SufE minibinder: interface mutations

The target is SufE from Ferrimonas, a sulfur-carrier protein associated with Fe-S cluster metabolism. The sequence used may be one domain of it.

Target sequence: MIPSEAAFRENPVGPTLTREQLDAELKAQGHWQGRYRLLMKLGSRMPALAPQWHKADAEVAGCESATWLYHQELEGRHYFLADSEARIVRGLLVLVLAACNGRSSAELAQVGLDEWFRELGLADHLSPSRASGLNAVVRQILALADQI

The site spans target His31 and the helical stretch from Trp32 to Lys41, a patch at Ala86, Arg87 and Ile88, and the region from Asp124 to Arg130. The binder has 71 residues and faces this surface mainly with helices 2 and 3.

Starting binder: RRRRRRRRRLVRLMIRLIRNQDFSDDAFDEFYDAWQEAINDIGDDGDDDDDDRRFYNALFRLFLDYYLDYQ

Predicted complex (target, then binder):
């Protein structure tokens, strides 16, 4: 069982809270510390997954904090729902989902998350475990999108 | 003097937040606002200003690391 099609379509991250808007908000901060402050607050702008969806088979392997990822392809475009127990990971997930939601497989292959996070200066200040967990989520997104 | 007093205020805030285990959004914002105010009060000239910037950036890193470990 996965969340309903409506849950995926109604997720504001992507169609309403866009990558372009988040990029602008983060870059408006004058230093990396301000970007981290905003990142810590971003998770509240993403809907939480109800506890029934905290399923073991949806957990992302390699994440230090419990992190869940669901996927559905609708009309040739990929949609994701995610949650995590860690506040910082929720904020990172907002960025990831804003970049990935509503995209075709070809678009997902060119999303450039590594470059974006480096441009924002976030990569230099993530712990190794947080960076590894984030990479695991991104790899799983790309794998799910390649299932045809 | 003023530099030493400014540094002590931020350190005391950090210790209070940690001692009280207050890692809410409001606590992070309180620390950030105090940190930003301290950074804004630093001049742009001289070796003492560079030392202050290094001190405050190191303190932010320390608080952030502690805050993330609480998660």
């Amino acid at each position: 069982m996965i969340p309903s099609e409506a849950a995926f379509r109604e997720n504001p991250v992507g169609p309403t809270l866009t990558r372009e808007q988040l990029d602008a908000e983060l870059k408006a901060q004058g230093h990396w510390q301000g970007r981290y402050r905003l990142l810590m607050k971003l998770g509240s702008r993403m809907p939480a997954l109800a506890p029934q969806w905290h399923k073991a088979d949806a957990e992302v392997a390699g994440c230090e904090s419990a992190t869940w990822l669901y996927h559905q392809e609708l009309e040739g475009r990929h949609y994701f729902l995610a949650d995590s127990e860690a506040r910082i990971v929720r904020g990172l997930l907002v960025l990831v989902l804003a970049a990935c939601n509503g995209r075709s497989s070809a678009e997902l292959a060119q999303v450039g998350l590594d470059e974006w996070f480096r441009e924002l200066g976030l990569a230099d200040h993530l712990s190794p475990s947080r960076a590894s967990g984030l990479n695991a989520v991104v790899r799983q997104i790309l794998a799910l999108a390649d299932q045809i | 003097r003023r530099r030493r007093r400014r540094r002590r205020r931020l350190v005391r805030l950090m210790i209070r937040l940690i001692r009280n285990q207050d890692f809410s959004d409001d606590a992070f914002d309180e620390f950030y606002d105090a940190w930003q105010e301290a950074i804004n009060d630093i001049g742009d000239d001289g070796d003492d200003d560079d030392d202050d910037r290094r001190f405050y950036n190191a303190l932010f890193r320390l608080f952030l690391d502690y805050y993330l470990d609480y998660q």

All structures here are models, and computation, not experiment, decides whether a mutation strengthens, weakens or maintains binding. Mutations are always in the binder. Each mutant is built on and compared with the baseline, the best design so far.

Mutant 1. D25P+Q36N+L68I. In helix 2, Asp25 forms a salt bridge with target Arg87 and Gln36 hydrogen-bonds to target His31; in helix 3, Leu68 lies against target Met40 and Ile88. Predicted affinity is essentially unchanged, and the baseline stays. Pro25 still touches Arg87 but cannot pair with its charge, and Asn36 only grazes His31. Ile68 keeps Ile88 and adds a backbone hydrogen bond to target Arg130, which may offset those losses.

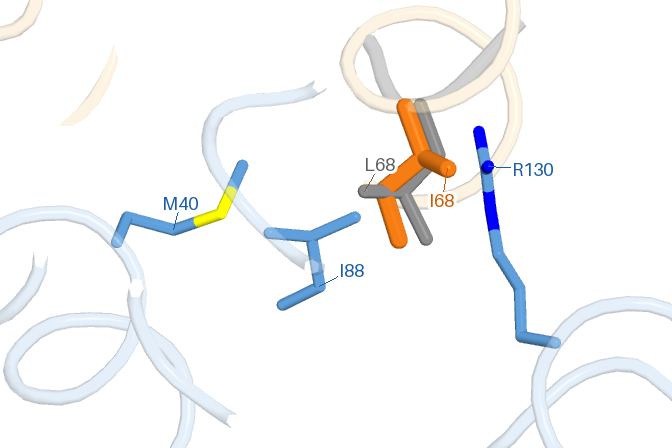
L68I near target Met40, Ile88 and Arg130, with the old side chain in gray, the new in orange and target residues in blue. Only one of the repeated predictions is pictured each time, with dashes for its possible hydrogen bonds; the description keeps to bonds found in a majority of the models.

Mutant 2. S24R+R61I+L64M. Ser24, in a loop, brushes target Arg87. In helix 3, Arg61 rests on target Trp32 and hydrogen-bonds to target His125, while Leu64 touches target Tyr36. The mutant ranks lower. Arg24 finds no stable partner and Ile61 keeps only Trp32. Met64 adds Trp32 and binder Asp69 gains a salt bridge to target Arg130, but these gains may not make up for losing a long, charged side chain at 61.

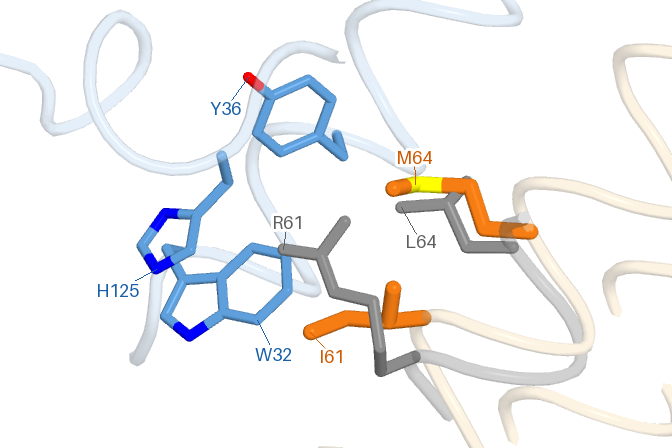
L64M and R61I with target Trp32, Tyr36 and His125.

Mutant 3. R61W+L68F+Q71W. Arg61 contacts target Trp32 and His125, and Leu68 target Met40 and Ile88. The C-terminal Gln71 lies on target Ala86 and Arg87, hydrogen-bonding to the latter's backbone. This combination is expected to reduce affinity. No reliable binding mode emerges, so crowding by the added aromatic rings is only a guess.

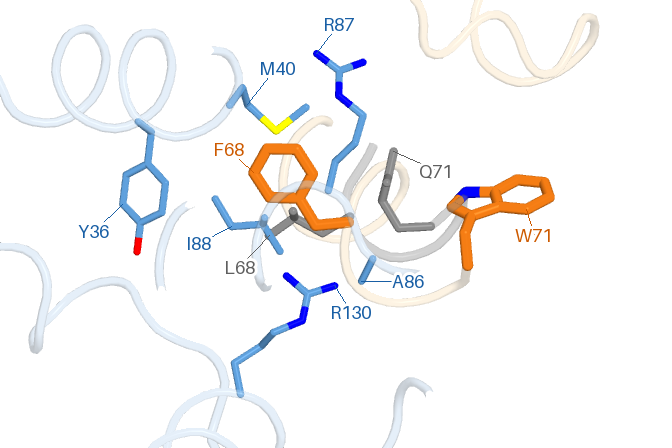
L68F and Q71W with target Tyr36, Met40, Ala86, Arg87, Ile88 and Arg130.

Mutant 4. F60A+L64Y+Q71R. Phe60, in helix 3, covers target Trp32 and Gln33; Leu64 meets target Tyr36, and Gln71 target Ala86 and Arg87. Predicted affinity decreases. Tyr64 extends to Trp32 and hydrogen-bonds to the Gln33 backbone, but Ala60 scarcely reaches Gln33 and Arg71 places a positive charge beside Arg87. Lost packing and charge repulsion are the likely costs.

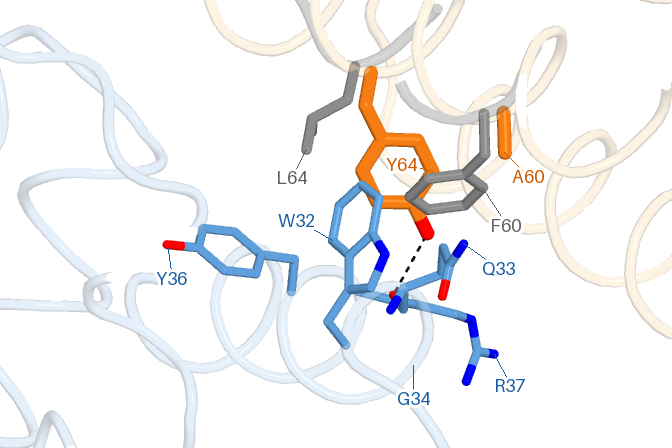
L64Y and F60A with target Trp32, Gln33, Gly34, Tyr36 and Arg37.

Mutant 5. F28R+Y32F. Both sit in helix 2, Phe28 against target Arg37 and Met40, and Tyr32 across target His31, Gln33, Gly34 and Arg37. This pair ranks below the baseline. Arg28 ends up near the like-charged target Arg87, and Phe32 shifts to Arg37 and Met40. Binder Arg61 and Tyr67 lose hydrogen bonds to target His125 and Arg87, respectively, suggesting that the disturbance spreads to helix 3.

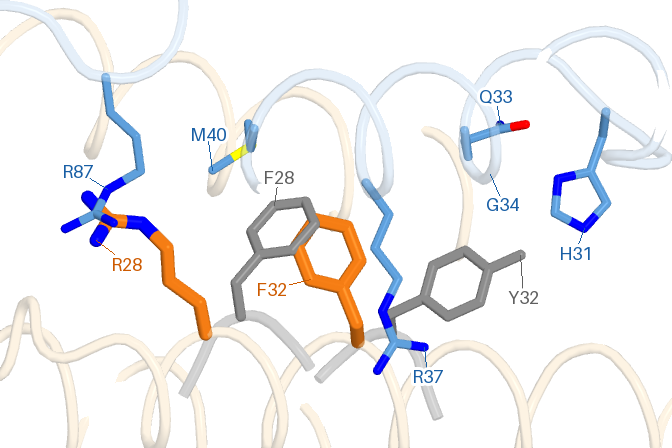
Y32F and F28R with target His31, Gln33, Gly34, Arg37, Met40 and Arg87.

Mutant 6. D25E+F28W+Y32N. Asp25 pairs with target Arg87, while Phe28 and Tyr32 together cover the target helix around Arg37. Predicted affinity decreases sharply, and the binder cannot be placed with confidence. Asparagine is probably too small to replace the tyrosine ring, and tryptophan may fit poorly at 28, though the effects cannot be separated.

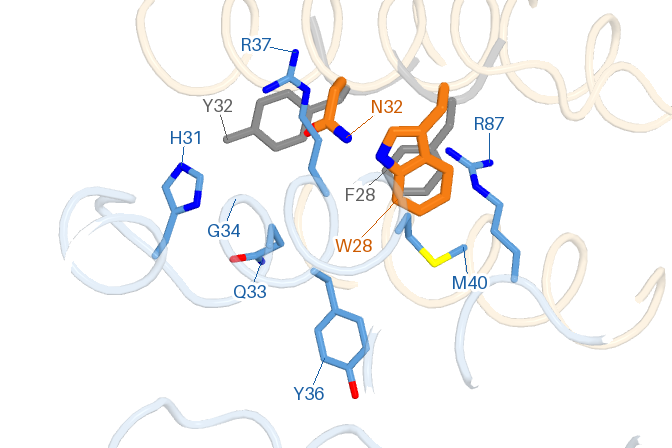
Y32N and F28W, overlaid on the baseline pose, with target His31, Gln33, Gly34, Tyr36, Arg37, Met40 and Arg87.

Mutant 7. D25E+D51E+R61K. Asp25 is bridged to target Arg87, Asp51 in helix 3 has no lasting target contact, and Arg61 engages target Trp32 and His125. The set is expected to enhance affinity and becomes the baseline. Glu25 forms a salt bridge with target Lys41 instead, while Glu51 stays off the interface. Lys61 keeps Trp32 without bonding to His125, so that bond appears dispensable. Glutamate's longer reach may help, but no mutation is isolated.

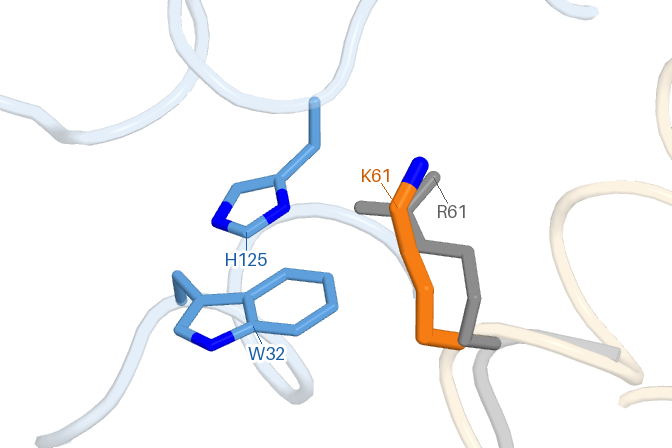
R61K with target Trp32 and His125.

Mutant 8. S24N+Q36R. Ser24 lightly touches target Arg87, and Gln36 hydrogen-bonds to target His31. The mutant ranks lower. Asn24 and Arg36 make the same contacts as before, which leaves the drop unexplained; extra positive charge facing a basic site is one possibility.

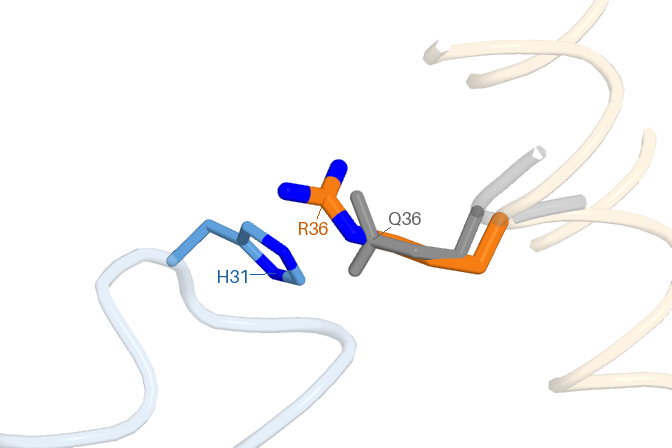
Q36R with target His31.

Mutant 9. I18F+L64F+L68I. Ile18, in helix 1, makes no stable target contact. Leu64 now touches target Trp32 and Tyr36, and Leu68 touches target Met40 and Ile88, with a backbone hydrogen bond to target Arg130. Predicted affinity increases, and all three mutations are carried forward. Phe18 remains off the interface, Phe64 keeps both aromatic partners, and Ile68 gives up only Met40. Binder Glu25 gains a hydrogen bond to target Ser44, while binder Gln36 loses its bond to target His31. A ring at 64 plausibly fills the space by Trp32 and Tyr36 better, though the credit may be shared.

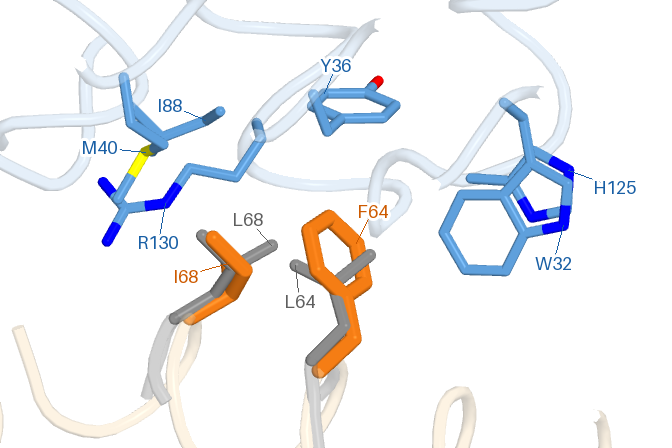
L68I and L64F with target Trp32, Tyr36, Met40, Ile88, His125 and Arg130.

Mutant 10. R1S+F31L. Neither Arg1 at the N-terminus nor Phe31 in helix 2 makes steady contact with the target. This mutant ranks higher and takes over as baseline. The new residues also stay off the interface, so any effect is presumably indirect. Binder Phe28 gains target Tyr36, and binder Asp69 gains a hydrogen bond to target Ser127 and a salt bridge to target Arg130. Meanwhile binder Phe23, Tyr67 and Gln71 lose hydrogen bonds to target Arg87. The binder may be seated slightly differently.

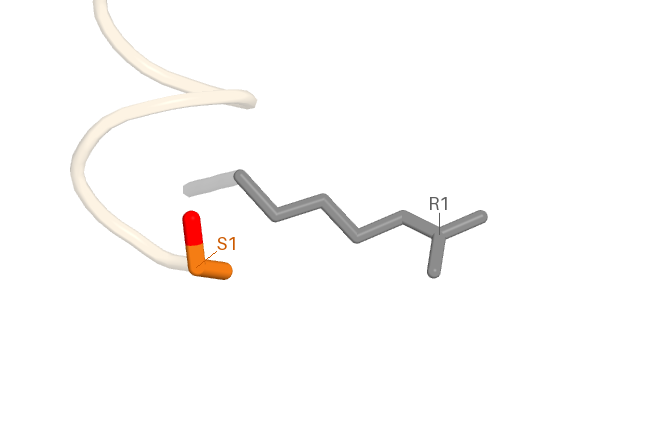
R1S, with the previous binder overlaid on the new pose and no target residue near enough to draw.

Mutant 11. Y32Q+Y70E+Q71M. Tyr32 spans target His31, Gln33, Gly34 and Arg37. In the C-terminal tail, Tyr70 grazes target Arg130 and Gln71 rests on target Ile88. The changes are expected to reduce affinity greatly, and no dependable pose is found. As in mutant 6, removing the broad ring at 32 is a likely contributor.

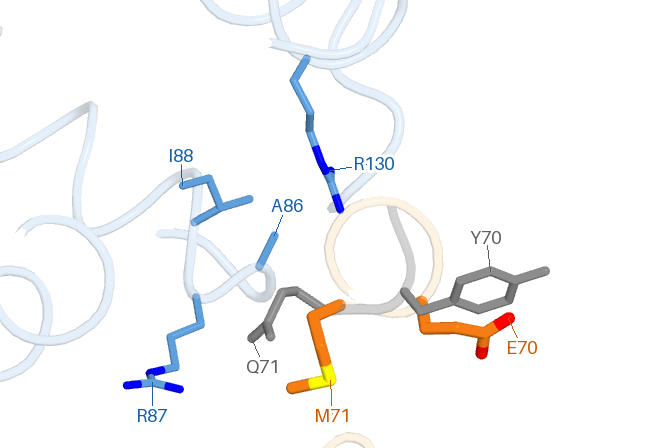
Q71M and Y70E with target Ala86, Arg87, Ile88 and Arg130.

Mutant 12. Q36R+K61Y+D69S. Gln36 is only just in contact with target His31. Lys61 lies on target Trp32 and now hydrogen-bonds to target His125, and Asp69, in helix 3, holds target Ser127 and Arg130. The mutant ranks far lower. Tyr61 keeps only Trp32, while Arg36 and Ser69 have no stable partners. Binder Phe64 leaves His125 and binder Ile68 loses its backbone bond to Arg130. Loosening along helix 3 probably outweighs a regained salt bridge from binder Glu25 to target Lys41.

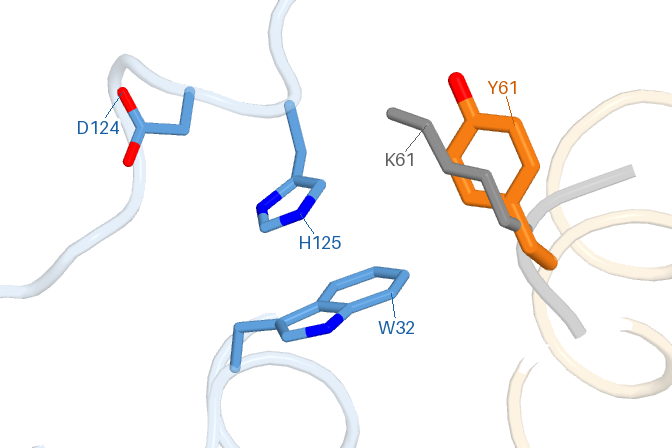
K61Y with target Trp32, Asp124 and His125.

Mutant 13. E25D+F64L+I68L restores three starting residues. Glu25 currently touches target Met40 and pairs with target Arg87; Phe64 contacts target Trp32, Tyr36 and His125; Ile68 contacts target Ile88 and Arg130. Predicted affinity decreases substantially. Asp25 keeps the same partners, but Leu64 no longer reaches His125, and Leu68 packs against Tyr36 in place of Arg130. Binder Asn57 gains a hydrogen bond to target Gln33, but binder Lys61 and Asp69 lose their polar links to His125 and Arg130. Phe64 and Ile68 together may therefore position helix 3 for those links.

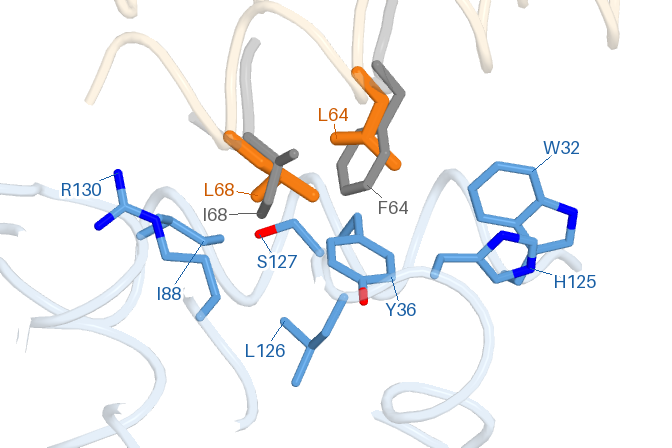
I68L and F64L with target Trp32, Tyr36, Ile88, His125, Leu126, Ser127 and Arg130.

Mutant 14. F28V+D33E+F64N. Phe28 sits on target Tyr36, Arg37 and Met40, Asp33 in helix 2 pairs with that same Arg37, and Phe64 meets target Trp32, Tyr36 and His125. This mutant ranks well below the baseline, with no credible pose. Glu33 preserves the charge, so the loss of both phenyl rings is the likelier cause.

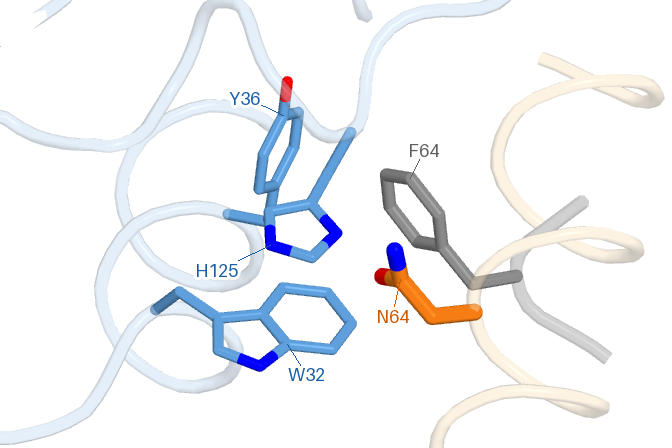
F64N with target Trp32, Tyr36 and His125.

Mutant 15. F28D+F64E. Both phenylalanines touch target Tyr36, with Phe28 also on target Arg37 and Met40, and Phe64 on target Trp32 and His125. A large decrease in affinity is predicted, and the binding mode is uncertain. Although the site is basic, these positions face much nonpolar surface, where burying carboxylates is probably costly.

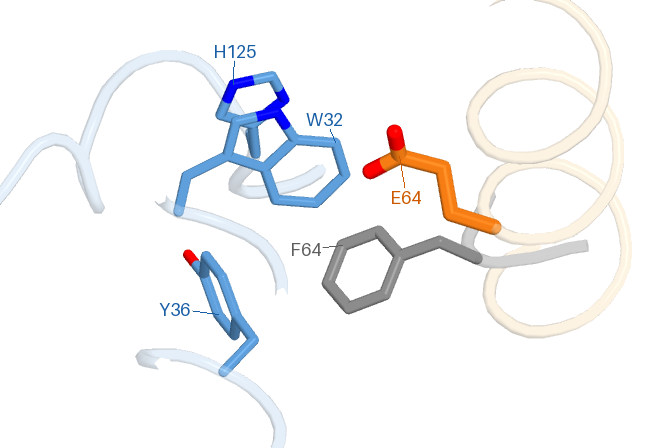
F64E, overlaid on the baseline pose, with target Trp32, Tyr36 and His125.

Mutant 16. E25R+F28M+D69A. Glu25 and Asp69 form salt bridges with target Arg87 and Arg130, respectively, and Phe28 lies on target Tyr36, Arg37 and Met40. The combination is expected to reduce affinity severely, and the model settles on no clear pose. Reversing one charge and removing another rules out both bridges, which probably compounds the loss of the ring.

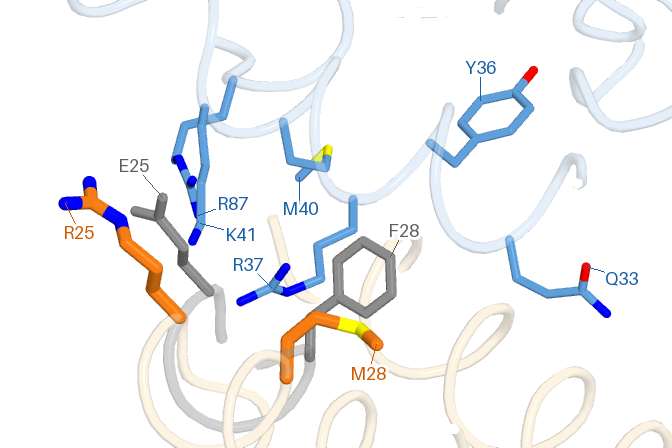
E25R and F28M with target Gln33, Tyr36, Arg37, Met40, Lys41 and Arg87.

Mutant 17. F28M+Y32F+D69L. Phe28 and Tyr32 cover the target surface from His31 to Met40, and Asp69 binds target Ser127 and Arg130. The mutant ranks much lower. Phe32 keeps the tyrosine's contacts, but Met28 retains only Met40 and Leu69 disengages. Binder Lys61 and Phe64 both lose target His125. New hydrogen bonds from binder Tyr67 and Gln71, to target Arg87 and Arg130 respectively, apparently cannot offset the losses at 28 and 69.

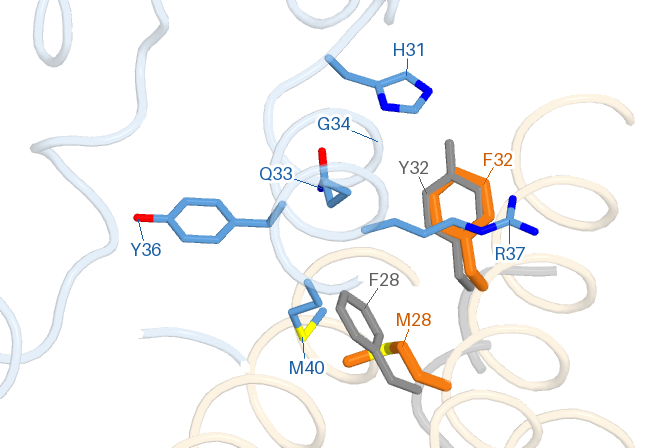
Y32F and F28M with target His31, Gln33, Gly34, Tyr36, Arg37 and Met40.

Mutant 18. D29A+D69N+Y70F. Asp29, in helix 2, forms salt bridges with target Arg37 and Lys41; Asp69 binds target Ser127 and Arg130, which Tyr70 also brushes. Predicted affinity decreases. Ala29 hardly reaches Arg37, Asn69 and Phe70 have no lasting contacts, and binder Ile68 loses its backbone bond to Arg130. Since asparagine is close to aspartate in size, the charge at 69 seems to matter, although Ala29 may account for part of the drop.

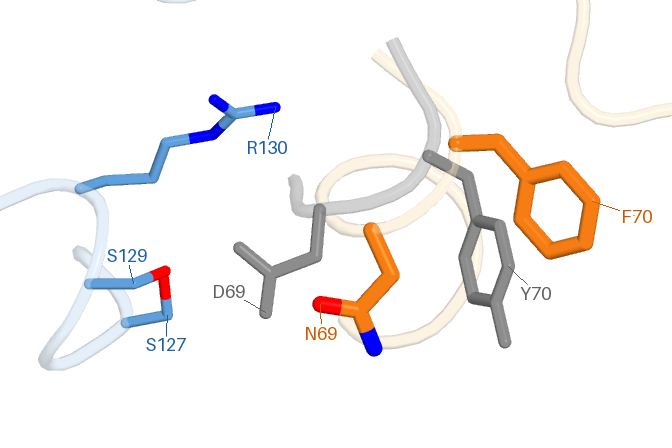
D69N and Y70F with target Ser127, Ser129 and Arg130.

The best design overall is mutant 10, which carries R1S+I18F+D25E+F31L+D51E+R61K+L64F+L68I. It ranks far higher than the starting binder, and its interface is predicted with confidence.

Final binder: SRRRRRRRRLVRLMIRLFRNQDFSEDAFDELYDAWQEAINDIGDDGDDDDEDRRFYNALFKLFFDYYIDYQ

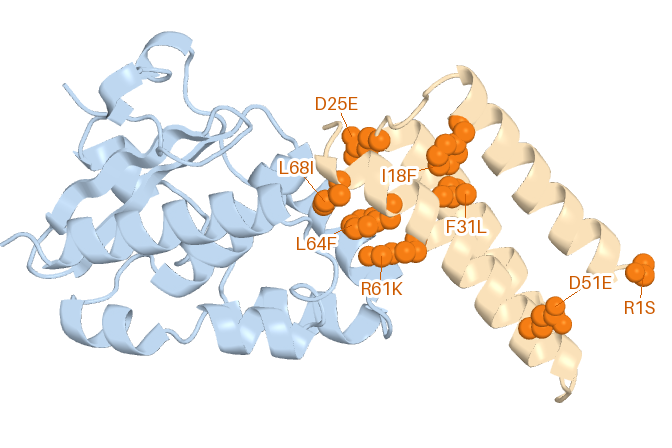
The final complex, with the target in pale blue, the binder in pale orange and side chains that differ from the start as orange spheres.

The predictions favor an aromatic core on the target helix from Trp32 to Met40. On binder helix 2, this means Phe28 against target Tyr36, Arg37 and Met40, with Tyr32 and Trp35 toward target His31 and Gln33. On helix 3, it means Phe60 and Phe64 against target Trp32, Tyr67 on target Met40, and a branched aliphatic residue, Ile68, on target Ile88.

Around that core they favor binder carboxylates matched to the target's basic residues: Glu25 for Arg87 or Lys41, Asp29 for Arg37 and Lys41, Asp33 for Arg37, and Asp69 for Arg130 and Ser127. Binder position 61, beside target Trp32 and His125, appears to suit a long basic side chain such as lysine.

The changes to avoid, all judged in combination with others, are replacing the rings at binder positions 28, 32, 60 or 64 with smaller or charged side chains, neutralizing Asp29 or Asp69, putting a hydrophobic or aromatic residue at 61, and placing arginine at 25, 28, 36 or 71, close to this positively charged surface.